# Fitting a nanobody to a helical face of an Erwiniaceae cytoplasmic protein

A tryptophan lies among aliphatic and charged side chains on a helical face of the target, a cytoplasmic protein from Erwiniaceae. The binder is a 120-residue nanobody that meets this face with its three CDR loops and part of its framework. All structures and binding effects described here are computed, not measured.

Target sequence: MNYAGIESLRSDVAELVNMMDELWVRMNALGSHNYRDDTPAAELMARQAVTRINALFLNAYREMLALNACFKD

Starting nanobody: QVQLQESGGGLVQPGGSLRLSCAASGFTFSSFAMNWVRQAPEKGLEWVSAIFKSGDTTYYKDSVKGRFTVSRDNAKNTLYLQMNSLKPEDAAQYYCAKLGGYDSSDYLYRGQGTQVTVSS

Predicted complex (target, then binder):
């Protein structure tokens, strides 16, 4: 068994969780944009797609938190 | 474990200012992005602002840009929200929040909140 590889994996997973936290913030900022009456339809559709993507992201985030918890005992 | 405690709310007139604080413990505060969210009566939870771990990168909901400023002091484990030019629509219970709340439907840790009331 490669114990050095397990330590590297623990560090990589922790870094990924931090990056996912920051990505979540960016998606919230994008999804919280106020629409105006003159907003192009393509922009409205793209922003709605970001909301659906955020829901999928939270499913992946849940799995990443579970993996990270395995390293914390 | 994660503990967050908001303070600084109160009653202000439209156009007034408040500074909210959030004391954090039970985790390495300086390693995580932090958020402000709010909830008005009979409304859902609304994301307001966020700040990345170093304090250099901030994000705001469009309707509060230019009026609210988020900041943090990592040495004091404290998150702040300076709210200027307050409007009646800003009245809400304000929470500081950290992503990672595994057992909640919104995956957020948050405290009990602090009430902001804006009245003429």
């Amino acid at each position: 068994m490669n114990y050095a590889g397990i330590e590297s994996l623990r560090s990589d997973v922790a870094e990924l969780v931090n990056m996912m936290d920051e990505l979540w913030v960016r998606m919230n900022a994008l999804g919280s944009h106020n629409y105006r009456d003159d907003t192009p339809a393509a922009e409205l559709m793209a922003r709605q797609a970001v909301t659906r993507i955020n829901a999928l992201f939270l499913n992946a985030y849940r799995e990443m938190l579970a993996l990270n918890a395995c390293f914390k005992d | 474990q994660v503990q967050l405690q908001e303070s600084g709310g109160g009653l202000v007139q439209p156009g007034g200012s408040l500074r909210l604080s959030c004391a954090a413990s039970g985790f390495t505060f300086s390693s995580f992005a932090m958020n402000w969210v709010r909830q008005a009566p009979e409304k859902g939870l609304e994301w307001v602002s966020a700040i990345f771990k170093s304090g250099d990168t901030t994000y705001y909901k469009d309707s509060v840009k230019g009026r609210f400023t988020v900041s943090r002091d990592n040495a004091k484990n404290t998150l702040y929200l300076q709210m200027n030019s307050l409007k009646p629509e800003d009245a809400a219970q304000y929470y500081c929040a950290k992503l990672g709340g595994y057992d909640s439907s919104d995956y957020l840790y948050r405290g009990q909140g602090t009430q902001v009331t804006v009245s003429s």

Numbering is sequential along each chain and follows no antibody scheme. At the start, the target's tryptophan, Trp24, touches binder Asn35, Leu99 and Leu108. CDR2 lies over target Val25 and Arg26, while CDR3 reaches the stretch from target Leu58 to Leu65.

## The flanks of CDR3

In trial 1, A50I + L99D + Y107F is predicted to bind more loosely than the starting design. Originally, binder Ala50 touches target Val25, binder Leu99 meets target Asp21, Trp24 and Tyr61, and binder Tyr107 rests on target Leu58 and Arg62. The variant cannot be placed reliably. A carboxylate beside target Asp21 is a plausible liability, but the three changes cannot be separated, and none is kept.

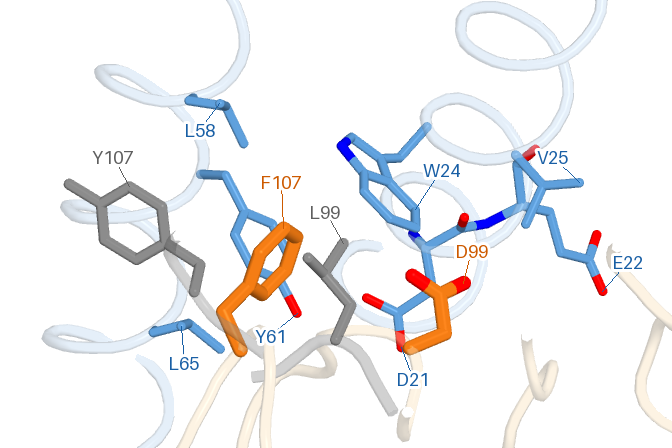
Y107F and L99D are overlaid on the earlier pose near target Asp21, Trp24 and Leu58, with old side chains gray, new ones orange and target residues blue. Throughout, dashed lines are the polar contacts of just the one model drawn; a bond that most other predictions lack is treated as absent in the text.

Trial 2 models N35Y + K53L + L99V, which appears to impair binding. Binder Asn35 and Leu99 both start against target Trp24, whereas binder Lys53 only grazes target Asn18 and Glu22. No dependable pose emerges. A bulky ring and a β-branched valine may fit poorly around the tryptophan, and the starting design stays.

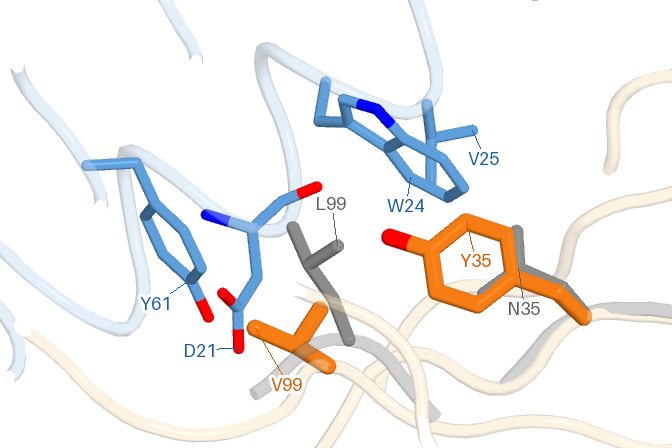
L99V and N35Y are overlaid on the earlier pose beside target Asp21, Trp24, Val25 and Tyr61.

In trial 3, predicted affinity for the Y107P variant stays about the same. Proline retains the contact with target Leu58 but leaves target Arg62. Elsewhere, the hydrogen bond from binder Gly100's backbone to target Tyr61 disappears. The tyrosine ring seems dispensable, although the change is not carried forward.

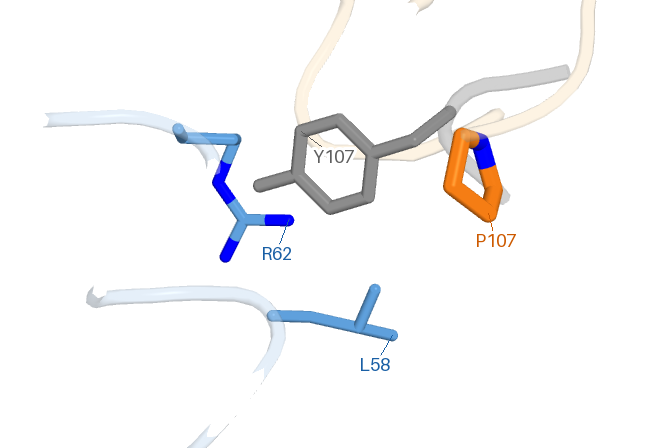
Y107P is shown with target Leu58 and Arg62.

With L99P in place in trial 4, modeled binding is stronger than for the running best. Of leucine's three target partners, Asp21, Trp24 and Tyr61, proline keeps only Asp21, and binder Gly100 again loses its hydrogen bond. These losses do not explain the gain. Proline restricts the backbone and may help preorganize CDR3. The variant becomes the running best.

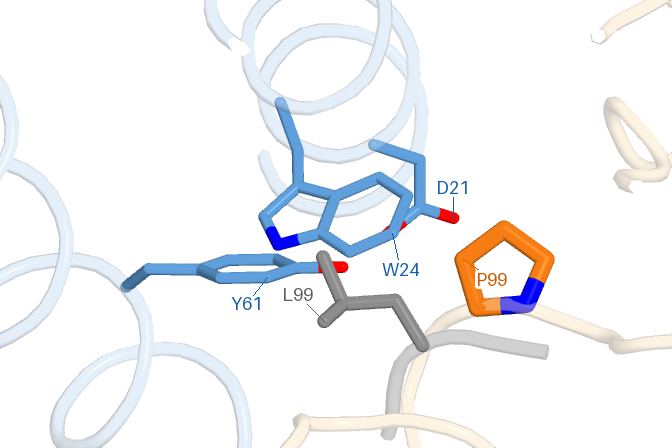
L99P is shown with target Asp21, Trp24 and Tyr61.

For Y107W in trial 5, the computed verdict is strongly unfavorable. Binder Tyr107 now lies against target Leu58, Tyr61 and Arg62, and its replacement leaves the complex without a reliable pose. Since the smaller proline is tolerated in trial 3, the indole is probably too large for this space.

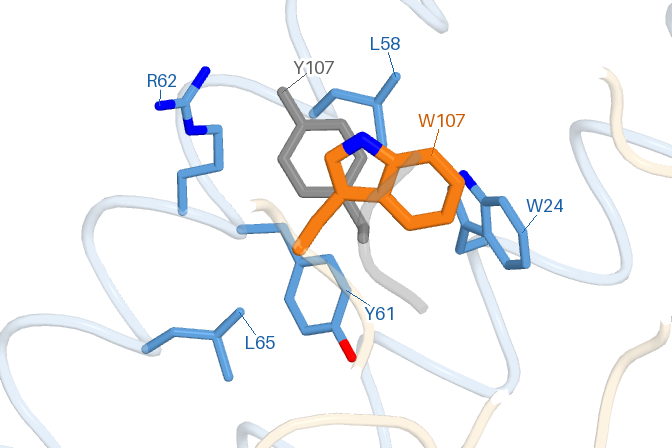
Y107W is shown among target Trp24, Leu58, Tyr61 and Arg62.

## The CDR2 rings and binder position 35

In trial 6, N35L + Y59F + Y102F is expected to bind more loosely than the running best. Binder Leu35 settles against target Trp24, binder Phe59 lacks tyrosine's hydrogen bond to target Arg26, and binder Phe102 exchanges target Ala69 for Ala66. The framework also loses contacts with target Trp24, Asn28 and Ser32. Those losses may outweigh the new packing, but this trial alone cannot single out a change.

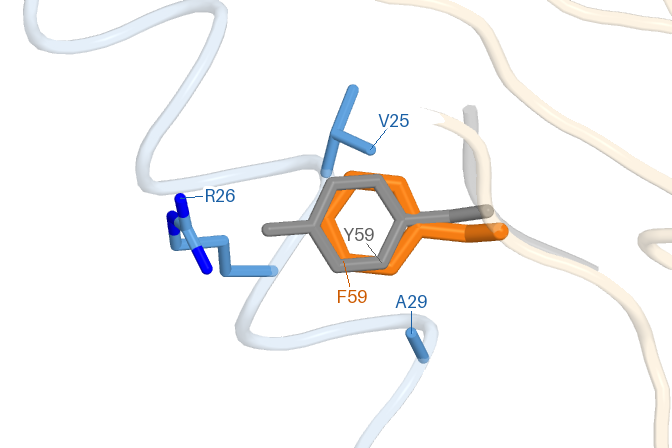
Y59F is shown with target Val25, Arg26 and Ala29.

Trial 7 models S31N + Y59W + G100H, which appears to impair binding severely. Beforehand, binder Ser31 has no lasting contact, binder Tyr59 covers target Val25, Arg26 and Ala29, and binder Gly100 skims target Asp21, Tyr61 and Leu65. Added bulk at either contacting position could crowd the helices, though there is no trustworthy pose to confirm it.

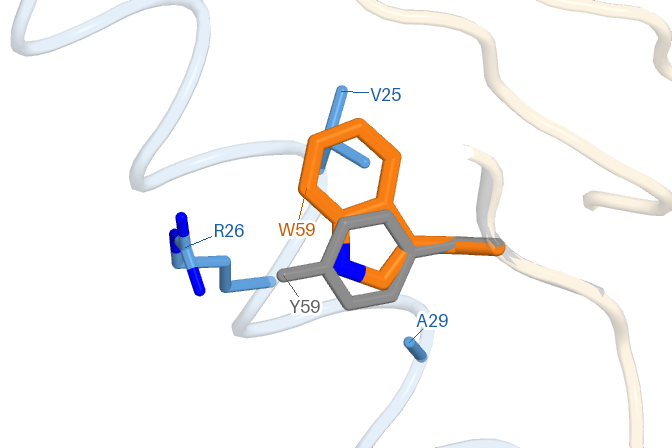
Y59W is overlaid on the earlier pose beside target Val25, Arg26 and Ala29.

In trial 8, predicted affinity for the N35M variant goes down. Asparagine only brushes target Trp24 and Val25, while methionine presses on Val25. CDR3 regains some contacts, but binder Trp47 leaves target Trp24 and binder Lys61 leaves target Ser32, as in trial 6. A larger, nonpolar residue here may unsettle the neighboring framework.

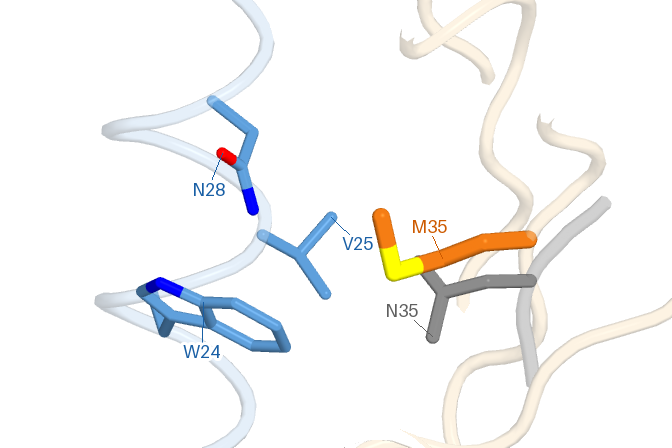
N35M is shown with target Trp24, Val25 and Asn28.

With M34I + F52T + Y107P in place in trial 9, modeled binding is much weaker, and the pose is uncertain. Binder Met34 has no stable target contact to lose, and Y107P alone is neutral in the starting design. Suspicion therefore falls on removing binder Phe52, whose ring spans target Glu22, Val25 and Arg26, a surface threonine is unlikely to cover.

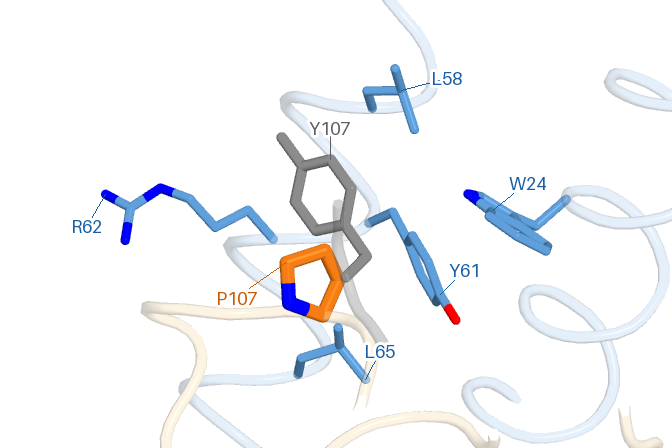
Y107P is overlaid on the earlier pose near target Leu58, Tyr61 and Arg62.

For Y59F alone in trial 10, the computed verdict is favorable. The ring still lies across target Val25, Arg26 and Ala29, and only the hydrogen bond to Arg26 goes. That bond may not repay the cost of stripping water from the hydroxyl. Y59F joins L99P in the running best, which implicates N35L, Y102F or both in the setback of trial 6.

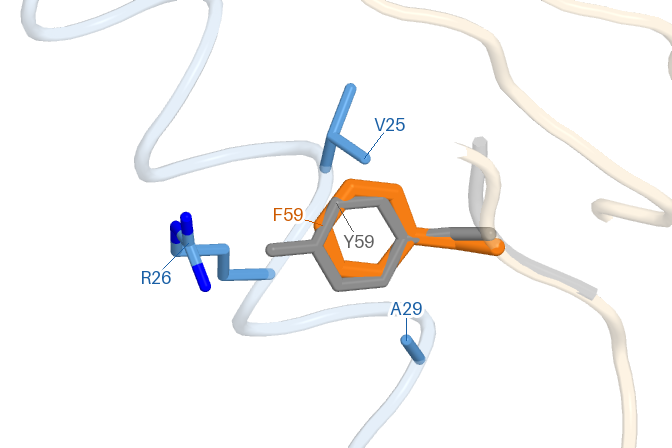
Y59F is shown against target Val25, Arg26 and Ala29.

## Around target Asp21 and Arg62

In trial 11, F32R + G100A + G101P is predicted to bind more tightly than the running best. Where binder Phe32 hardly reaches the target, arginine forms a salt bridge with target Asp21 and leans on target Val17. The backbone of binder Ala33 also gains a hydrogen bond to that aspartate.

In CDR3, two glycines with little or no contact give way to Ala100 and Pro101, whose backbones hydrogen-bond to target Arg62. The proline also sits against target Leu65 and Ala66. Charge pairing and a stiffer loop may both contribute, despite some lost packing elsewhere. All three changes are kept.

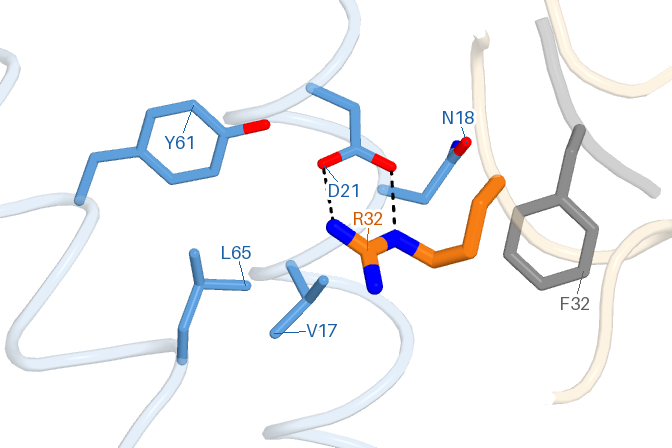
F32R is shown with target Val17, Asn18 and Asp21.

Trial 12 models F52T + P101G + Y102A, which appears to weaken binding greatly. Each change removes packing surface: binder Phe52 over target Val25, binder Pro101 over target Leu65 and Ala66, and binder Tyr102 over target Arg62, Glu63 and Ala66. The new arrangement is unresolved. This second large loss involving F52T suggests, without proving, that its ring matters.

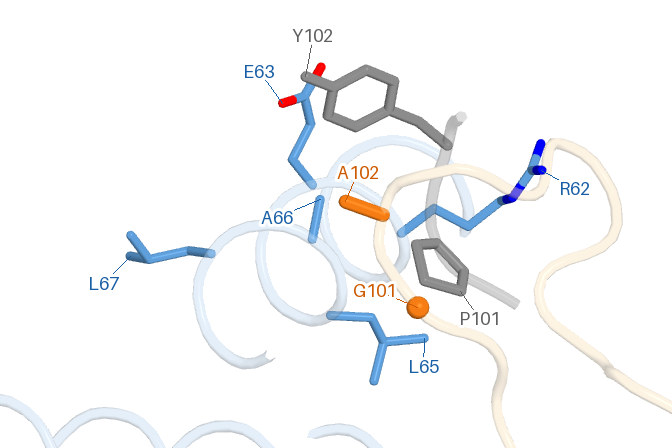
Y102A and P101G are overlaid on the earlier pose near target Arg62, Glu63, Leu65 and Ala66.

In trial 13, predicted affinity for R32F + P99L + Y102A drops sharply, and no reliable pose is found. Phenylalanine cannot sustain the salt bridge to target Asp21. Leucine replaces a proline now nestled against target Trp24, Leu58 and Tyr61, and binder position 102 loses its ring. Giving up both the charge pair and the backbone restraint is a plausible cause.

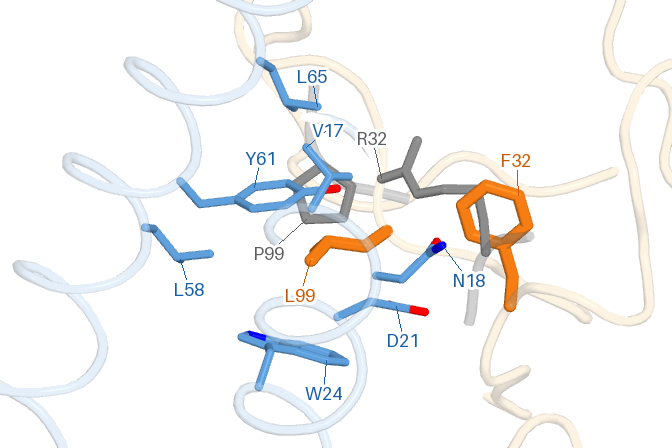
P99L and R32F are shown with target Val17, Asp21, Trp24 and Tyr61.

With T57R + Y102A + Y107T in place in trial 14, modeled binding is stronger, and all three changes are carried forward. Binder Ala102 loses target Ala66 but keeps the main-chain hydrogen bond with target Arg62, which requires no ring. Binder Thr107 touches that arginine while releasing target Leu58. Binder position 57, previously out of contact, now puts a positive charge near target Arg26, normally a repulsive pairing.

The contacts do not account for the improvement. It does, however, make Y102A less likely to be the main cause of the two preceding losses.

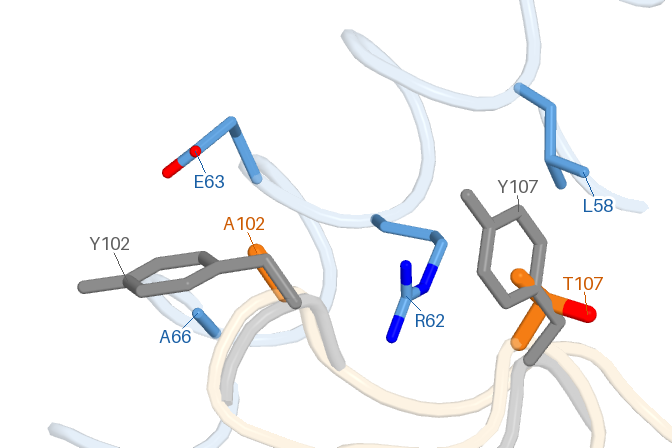
Y102A and Y107T are shown with target Leu58, Arg62, Glu63 and Ala66.

For T107Q in trial 15, the computed verdict is neutral. The longer glutamine reaches target Leu58 as well as Arg62, yet the recovered contact brings no evident benefit. Threonine stays in the running best.

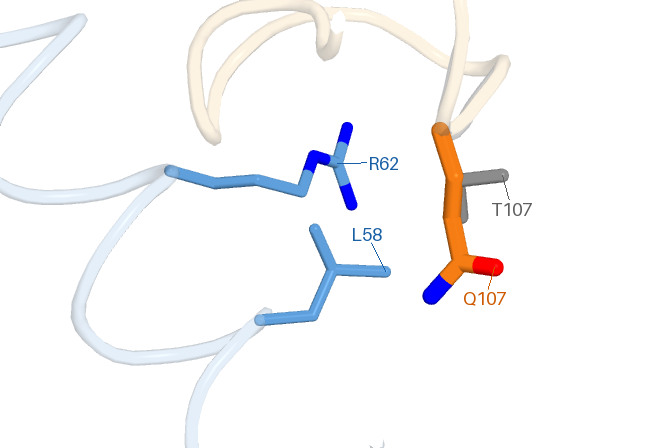
T107Q is shown with target Leu58 and Arg62.

## Along the target helix from Asp21 to Ala29

In trial 16, F52Y + F59I + P101G is expected to bind more loosely than the running best. Binder Tyr52 loses target Arg26, and binder Ile59 retains only target Val25. Binder Gly101 preserves the backbone bond to target Arg62 but no longer covers target Leu65 and Ala66. Thinner packing at any of the three positions could be responsible.

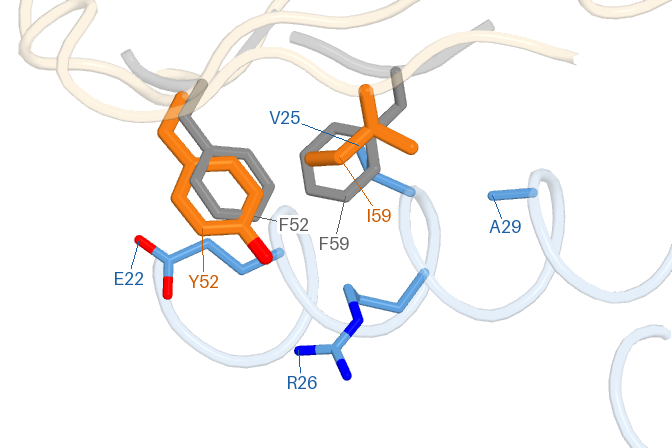
F52Y and F59I are shown with target Glu22, Val25, Arg26 and Ala29.

Trial 17 models F52L + P101G + T107F, which appears to impair binding. Binder Leu52 reaches only target Glu22, and glycine again gives up the proline's packing. Binder Phe107 adds contacts with target Trp24 and Leu58, while binder Pro99 loses the latter. The new ring apparently fails to compensate for the surface lost.

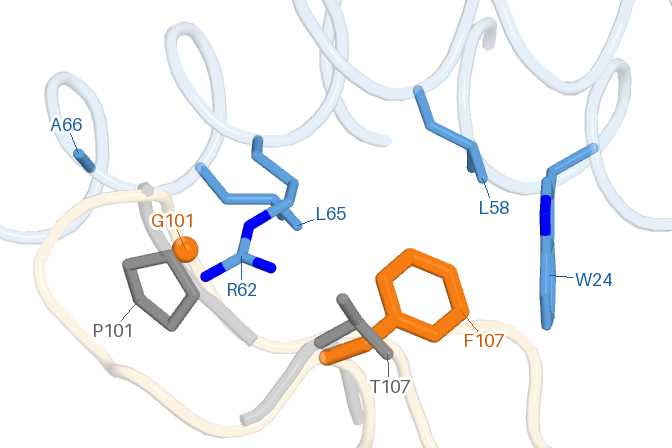
P101G and T107F are shown with target Trp24, Leu58, Arg62, Leu65 and Ala66.

In trial 18, predicted affinity for the A33N variant goes down. Like alanine, asparagine touches target Asp21 and bonds to it through the backbone. However, binder Arg32 loses target Val17, and binder Lys53 loses target Asn18. The larger side chain may displace its neighbors while adding nothing of its own.

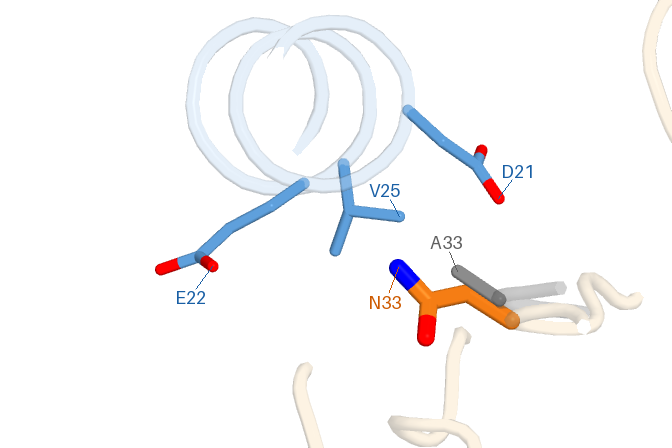
A33N is shown with target Asp21, Glu22 and Val25.

## The whole interface

The best design overall comes from trial 14 and carries F32R + T57R + Y59F + L99P + G100A + G101P + Y102A + Y107T. Its predicted binding is far better than that of the starting nanobody, and its interface is modeled with confidence.

Final nanobody: QVQLQESGGGLVQPGGSLRLSCAASGFTFSSRAMNWVRQAPEKGLEWVSAIFKSGDRTFYKDSVKGRFTVSRDNAKNTLYLQMNSLKPEDAAQYYCAKPAPADSSDTLYRGQGTQVTVSS

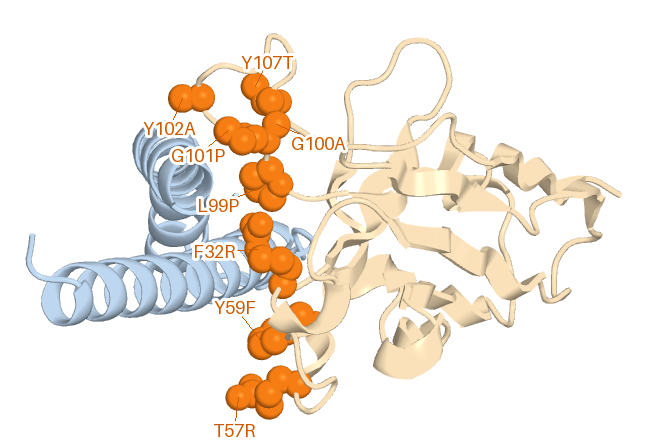
The final complex shows the target in pale blue and the binder in pale orange, with side chains that differ from the start as orange spheres.

The predictions favor phenylalanine at binder positions 52 and 59, spread over target Val25 and Arg26, and Arg32 followed by a small Ala33 on the binder opposite target Asp21. In CDR3 they favor a compact, restrained run of Pro99, Ala100 and Pro101, with the prolines supplying packing and the loop's backbone hydrogen-bonding to target Arg62. Only L99P and Y59F show a benefit individually, while the other changes are supported as groups. Among unchanged residues, binder Asn35 and Leu108 flank target Trp24, and binder Trp47 and Asp62 extend the interface from target Asn28 to Asn34.

The same predictions argue against larger side chains at binder positions 33 and 35, and against tryptophan at 107, where smaller residues are tolerated. Less certainly, they disfavor replacing binder Phe52 or returning binder Pro101 to glycine. On this surface, a well-shaped backbone and closely fitting rings appear to matter more than added bulk.